Mutating a minibinder against a predicted nucleotidyltransferase

The binder covers a surface built from helices, strands and loops on its target, a predicted nucleotidyltransferase from Bacillota. Acidic side chains lie there among aromatic and aliphatic ones.

Target sequence: MCRKSEFNIIIEQMKKIYEKAFGENLVRIFLYGSYARGDYNEFSDIDLAAIAKGDRITLQKILEEVWDEAADLGLEYDTIISPTVIPFDEFERYKEILPYYRNIEAEGVVISA

Starting sequence of the 82-residue minibinder: NRARREKYARLAEQLWDRPEARDRMQVLERVRERRSAMYAERAREAVAAGDEKEAERLRQKVVDVHELHEEKVYAAVDIFLQ

Predicted complex (target, then binder):
């Protein structure tokens, strides 16, 4: 379980990890799930979704590196960080249609600069 | 509790028939597998280094990853099949 100050550090580090991984293709980062809603508990993970330009297969390969860095960071702060990535074109096309994308739009908090 | 888990497991099978839900399920499975393997490997390294306290912490992380996976699957069932 992480403290509030540790949460802020984790979020800043995850922004850097996403920026390093996706570079100019990174469009937006959402915090969603229980931390975005404010109903998290000591067992909740930190849910993050990057919106990035690129095809699904390429983005998923890059995401594996993000998973590894997020796992290391989560071990440091004794929490679980759950990063994902969504192709920009798919998100824009389906964000009002597909339930998962709608959920991210509805409850998500933009954390990217 | 076991009955609820079995109910959700059966509903989760329906997620594999829907393209957007299938994409989500594939991500959940890959994350679970990769993270579980990583924590298990680091636990073995901690045992080899004689750090049993760290080894136990990492083995608990493997358990936590599996429990979190179940929670994520339940959430997906609720999102896609309500």
């Amino acid at each position: 379980m992480c403290r509030k100050s540790e949460f802020n550090i984790i979020i800043e580090q995850m922004k850097k990890i996403y920026e390093k991984a996706f570079g100019e293709n990174l469009v937006r980062i959402f915090l969603y799930g229980s931390y975005a809603r404010g109903d998290y508990n000591e067992f909740s993970d930190i849910d993050l979704a990057a919106i990035a330009k690129g095809d699904r297969i390429t983005l998923q390969k890059i995401l594996e590196e993000v998973w590894d860095e997020a796992a290391d960071l989560g071990l440091e702060y004794d929490t679980i960080i759950s990063p994902t990535v969504i192709p920009f074109d798919e998100f824009e096309r389906y964000k009002e249609i597909l339930p998962y994308y709608r959920n991210i739009e509805a409850e998500g908090v933009v954390i990217s600069a | 509790n076991r009955a609820r888990r079995e109910k959700y497991a059966r509903l989760a099978e329906q997620l594999w028939d829907r393209p957007e839900a299938r994409d989500r399920m594939q991500v959940l499975e890959r994350v679970r597998e990769r993270r579980s393997a990583m924590y298990a490997e680091r636990a073995r390294e901690a045992v080899a280094a004689g750090d049993e306290k760290e080894a136990e912490r990492l083995r608990q992380k493997v358990v936590d990853v599996h429990e979190l996976h179940e929670e994520k699957v339940y959430a997906a069932v609720d999102i896609f099949l309500q």

The binder meets this surface with its second and third helices. Each round makes a mutation in the parent sequence, meaning the best design so far, and is judged against that parent. All structures and binding effects here are computed, and only experiments could confirm them.

In round 1, with R34K in place, the binder is predicted to underperform the parent sequence. Arg34, on binder helix 2, forms salt bridges with target Glu64 and Asp68 and rests against Trp67. The lysine variant cannot be placed reliably. Since the charge is unchanged, arginine's reach or its broad guanidinium group may be what matters.

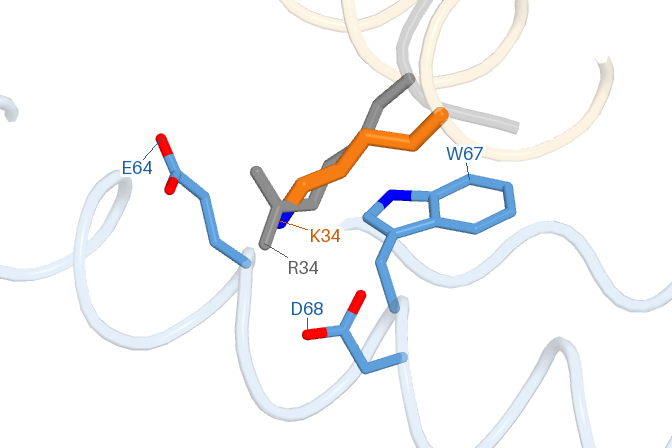
R34K beside target Glu64, Trp67 and Asp68, with the old side chain in gray, the new one in orange and target residues in blue. In every panel, a dashed line is a polar contact in that particular model; the description keeps to bonds found in a majority of the models.

For the K72H variant of round 2, predicted affinity falls. Lys72, on binder helix 3, pairs with target Asp45 and Asp47, whereas the histidine variant yields no dependable model of the complex. Histidine is shorter and mostly neutral, which probably makes it a poor partner for these carboxylates.

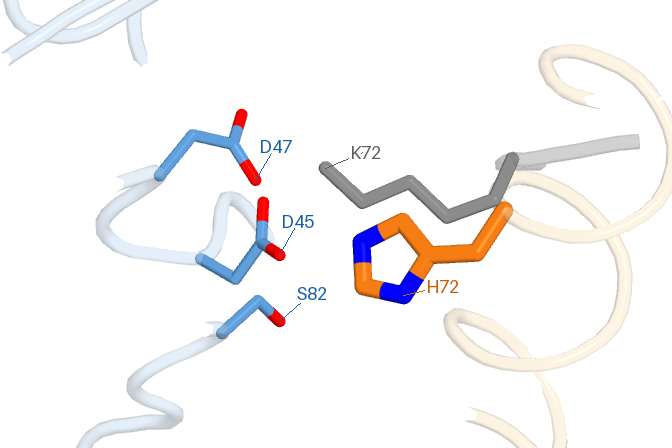
K72H with target Asp45, Asp47 and Ser82.

Round 3 tests R30H, and modelled binding improves. On binder helix 2, His30 keeps arginine's contact with target Trp67 but gives up the salt bridge to Glu64. Binder Val27 replaces Val31 against that tryptophan, and binder Arg24 gains a hydrogen bond to target Tyr32. A compact ring may let the helix settle more favorably. R30H is carried forward.

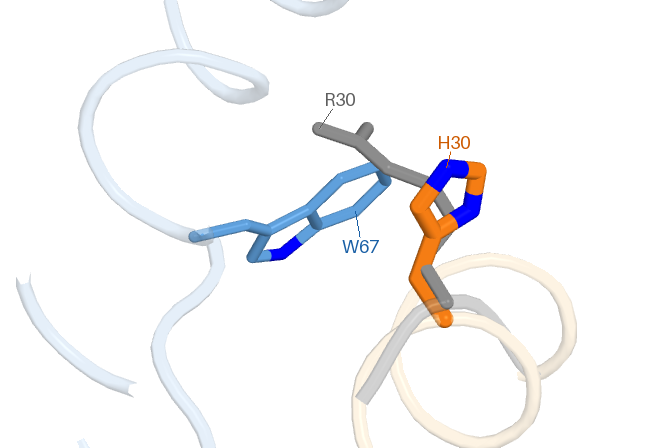
R30H at target Trp67, with the old binder laid onto the new pose.

With R18M in round 4, the binder is expected to bind less well than the parent sequence. Arg18 lies in a binder loop and only grazes target Pro99, and methionine makes no lasting contact. Packing is both gained and lost elsewhere, so the contacts offer no clear explanation.

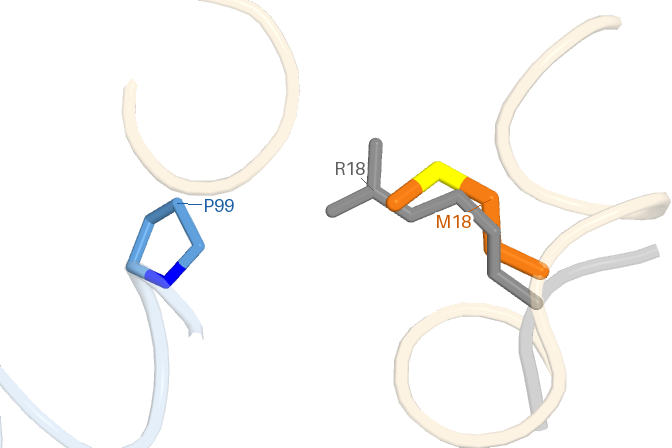
R18M near target Pro99.

For K72E in round 5, computed affinity drops. Glutamate puts a negative charge close to target Asp45 and Asp47, where the binder's lysine forms salt bridges. Read alongside the histidine result, this suggests that the position needs a positive charge.

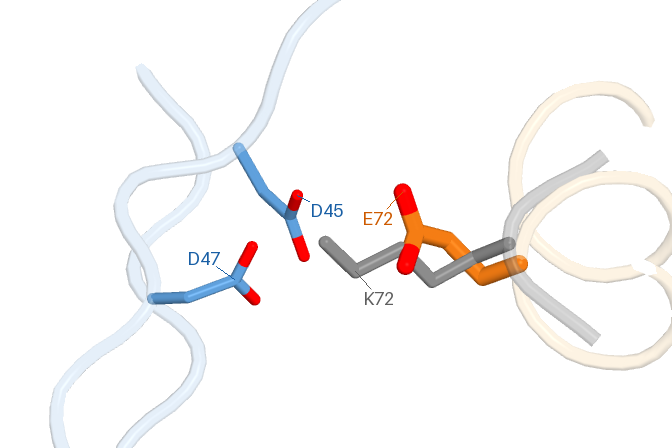
K72E with target Asp45 and Asp47.

Round 6 introduces R24W, and predicted binding worsens sharply. Arg24, on binder helix 2, hydrogen-bonds to target Tyr32 and Ser82, pairs with Asp47 and lies against Tyr100. Of these, tryptophan keeps only the Tyr100 contact, and the binder shifts. Aromatic bulk apparently cannot replace the polar network.

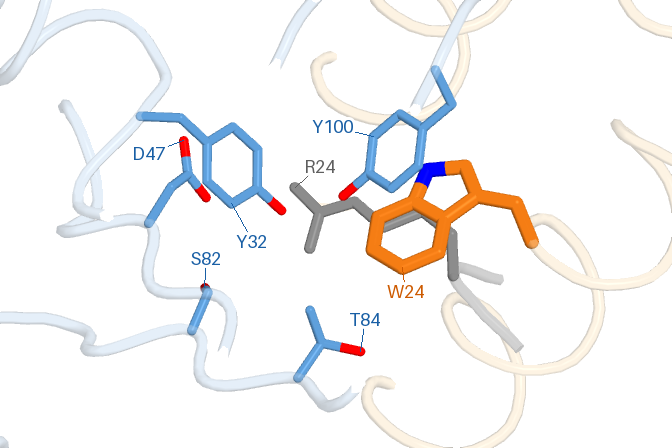
R24W among target Tyr32, Asp47, Ser82, Thr84 and Tyr100.

With R18K in round 7, the binder is predicted to fall behind the parent sequence. Lysine loses the glancing contact with target Pro99, and binder Arg24, Met38 and Leu68 each lose some packing. Neither methionine nor a like-charged lysine stands in for this arginine, which hints at an indirect role.

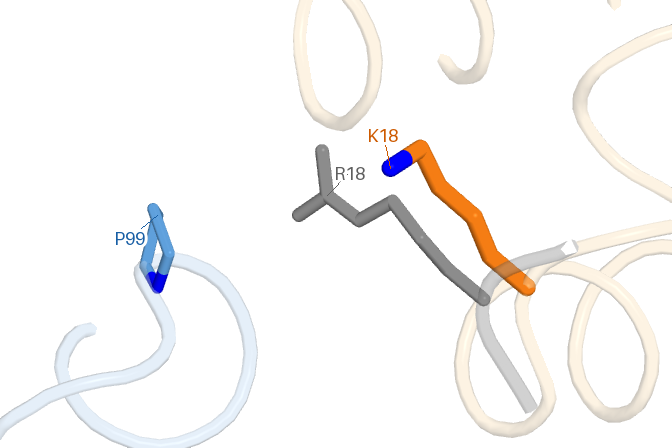
R18K near target Pro99.

For the R35K variant of round 8, modelled affinity falls steeply. Arg35, on binder helix 2, hydrogen-bonds to the backbone of target Thr79 and lies along Thr79 and Ile80. With lysine, no trustworthy bound arrangement emerges, so positive charge alone seems insufficient here.

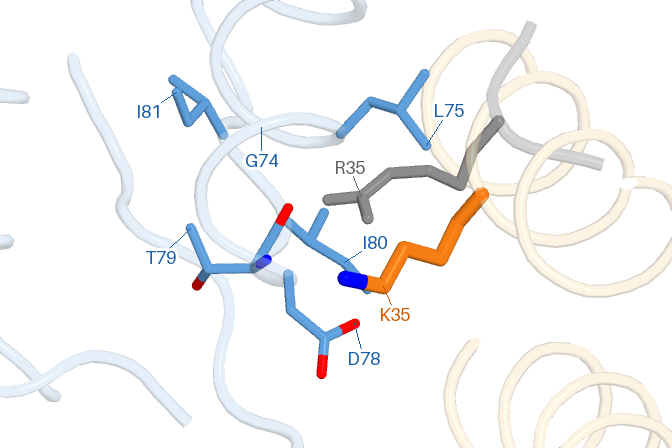
R35K with target Gly74, Leu75 and Asp78 through Ile81.

Round 9 makes K61R, and computed binding improves. On binder helix 3, Lys61 pairs with target Asp78, while Arg61 pairs with target Glu42. Binder Arg35 also moves its hydrogen bond from the backbone of target Thr79 to that of Phe43. The longer side chain may offer more ways to reach acidic partners. K61R joins R30H in the parent sequence.

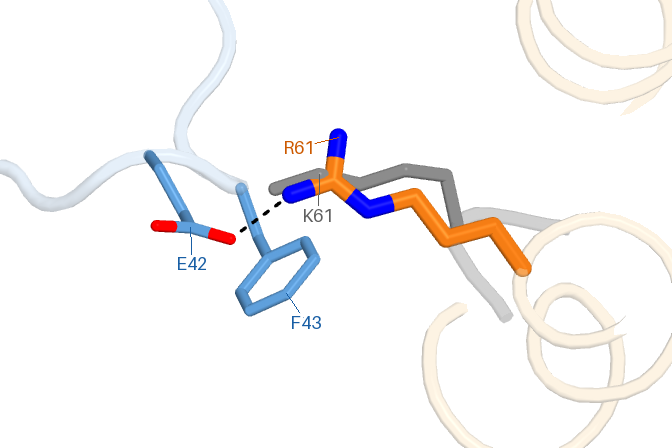
K61R with target Glu42 and Phe43, the old binder overlaid on the new pose.

With E20A in round 10, the binder is predicted to bind far more weakly. Glu20, early in binder helix 2, leans on target Leu98 and Tyr101, and alanine retains only Tyr101. Glutamate's methylene groups may supply useful packing, though that loss hardly explains so large an effect.

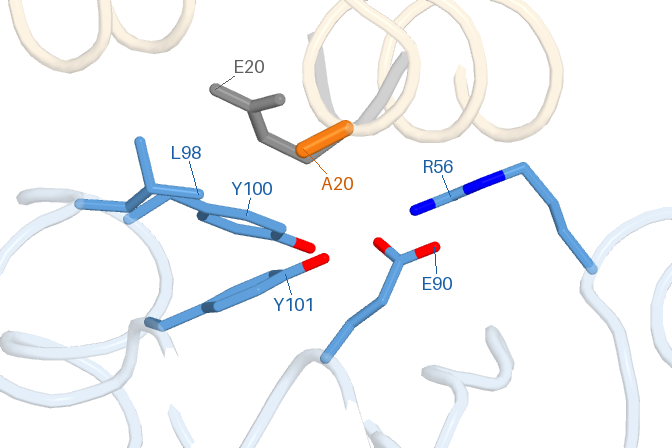
E20A among target Arg56, Glu90, Leu98, Tyr100 and Tyr101.

For P19A in round 11, expected affinity drops far below that of the parent sequence. Pro19 sits against target Arg56 at the start of binder helix 2, and the alanine variant has no reliable placement. Proline's ring restricts the backbone, so it may shape the start of the helix as well as touch the target.

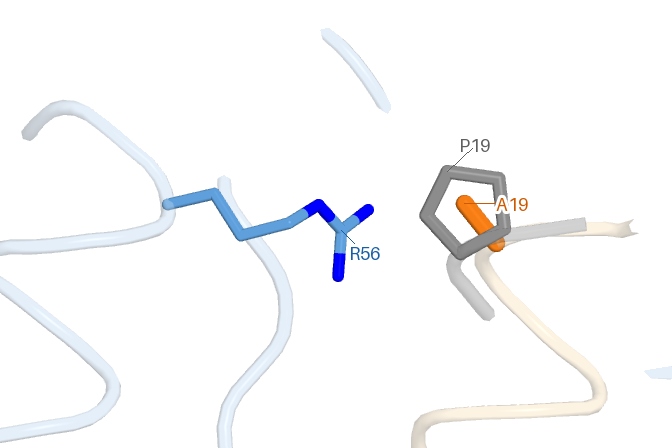
P19A beside target Arg56.

Round 12 tests R35Y, and predicted binding improves greatly. Binder Arg35 touches target Ile80 and hydrogen-bonds to the Phe43 backbone. Tyrosine nestles against target Ala71, Gly74 and Ile80 and hydrogen-bonds to the Ile81 backbone. The binder shifts, bringing its Asp23 against target Gln60 and its Val27 against target Ser82 and Thr84.

A rigid ring with a polar tip plausibly fills this largely nonpolar site better than flexible arginine or lysine can, while still engaging the backbone. The parent sequence now carries R30H/R35Y/K61R.

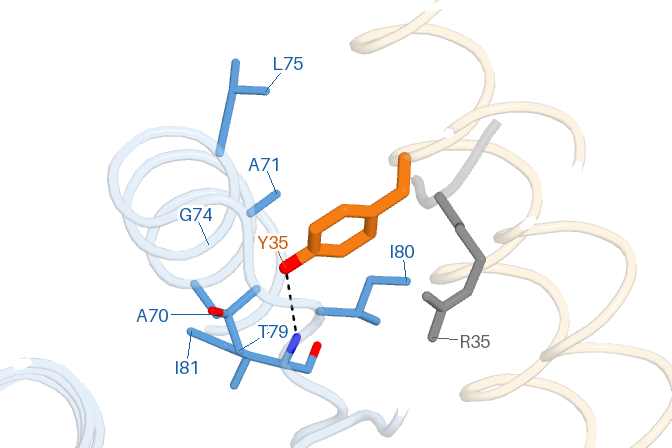
R35Y among target Ala70, Ala71, Gly74, Leu75 and Thr79 through Ile81.

With F80R in round 13, the binder is predicted to roughly match the parent sequence. Near the end of binder helix 3, both side chains lie against target Tyr100, perhaps because each offers a flat face. Other contacts rearrange without a clear net effect, and Phe80 stays in the binder.

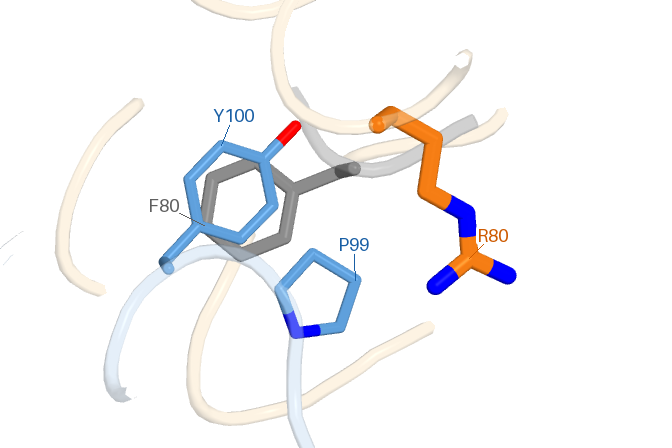
F80R with target Pro99 and Tyr100.

For I79E in round 14, computed affinity stays about level. Ile79, on binder helix 3, touches target Pro99 and Tyr100. Glutamate loses the former, keeps the latter and adds a backbone-to-backbone hydrogen bond with it, a bond that needs no particular side chain. These changes may cancel, and the mutation is not kept.

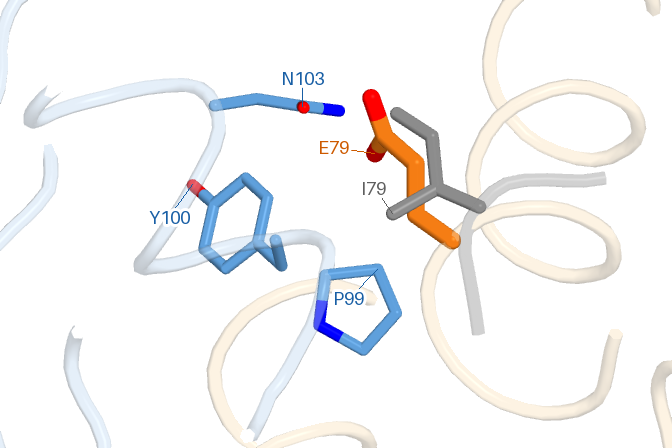
I79E with target Pro99, Tyr100 and Asn103.

Round 15 introduces P19W, and modelled binding becomes much weaker. Tryptophan contacts target Tyr94 and Leu98 in place of Arg56, while binder Asp23 loses its hold on target Gln60. Both a small and a large replacement fare badly, which points to proline's particular geometry.

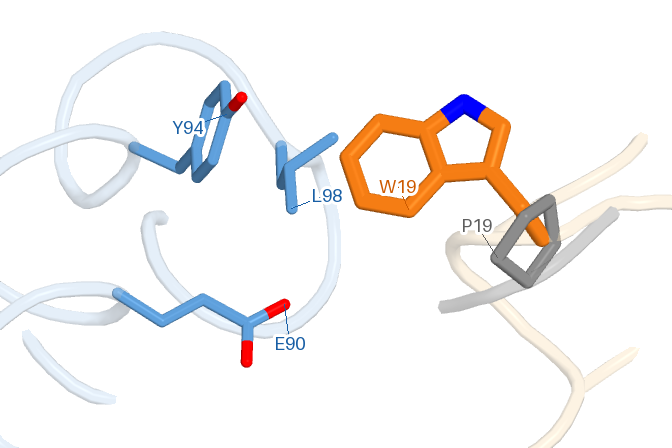
P19W with target Glu90, Tyr94 and Leu98, the old binder overlaid on the new pose.

With D64E in round 16, the binder is expected to bind about as well as the parent sequence. Either acid on binder helix 3 rests against target Phe43, so the extra methylene seems to add little. Hydrogen bonds from binder Asp23 and Arg42 disappear at no evident cost. The parent is unchanged.

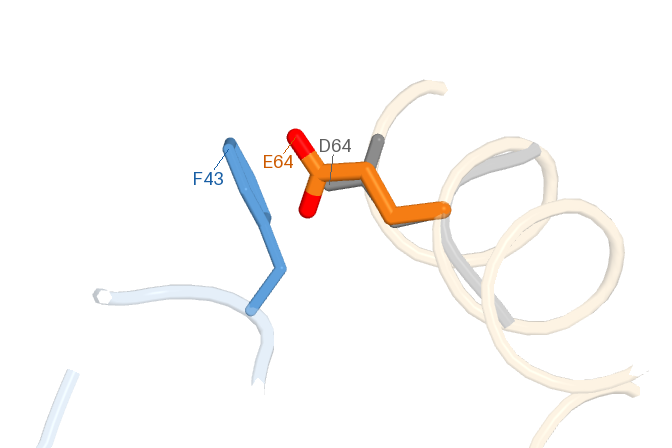
D64E beside target Phe43.

The best design overall is R30H/R35Y/K61R, which has a confidently modelled interface and is predicted to bind far better than the starting sequence.

Final sequence: NRARREKYARLAEQLWDRPEARDRMQVLEHVRERYSAMYAERAREAVAAGDEKEAERLRQRVVDVHELHEEKVYAAVDIFLQ

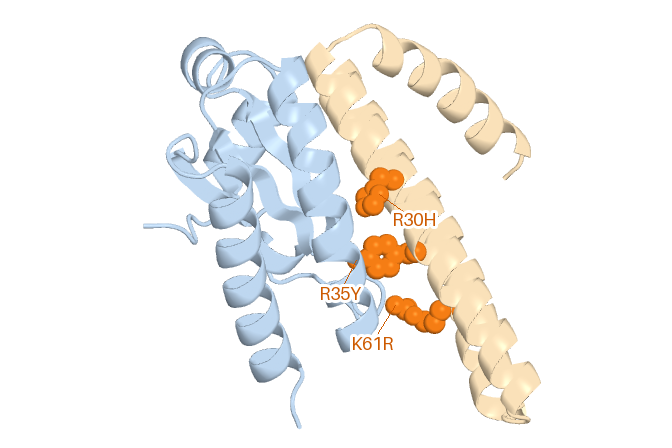
The final complex, with the target in pale blue, the binder in pale orange and the R30H/R35Y/K61R side chains as orange spheres.

The predictions favor a binder whose helix 2 packs closely against the target. That means tyrosine at position 35 against target Ala71, Gly74 and Ile80, and histidine at 30 against target Trp67. At the start of that helix they favor proline at 19 and glutamate over alanine at 20, with arginine at 18 in the preceding loop.

They also favor positive side chains facing the target's acids: binder Arg24 at target Asp47, binder Arg34 at target Asp68 and Asp72, and binder Lys72 at target Asp45 and Asp47. Arginine is preferred at binder position 61, where its partner in the final model is target Asp78. Binder positions 64, 79 and 80 each tolerate the one replacement tried. The changes to avoid are histidine or an acid at 72, tryptophan at 24, replacing the proline at 19, and treating lysine as an equivalent of arginine at 18, 34 or 35.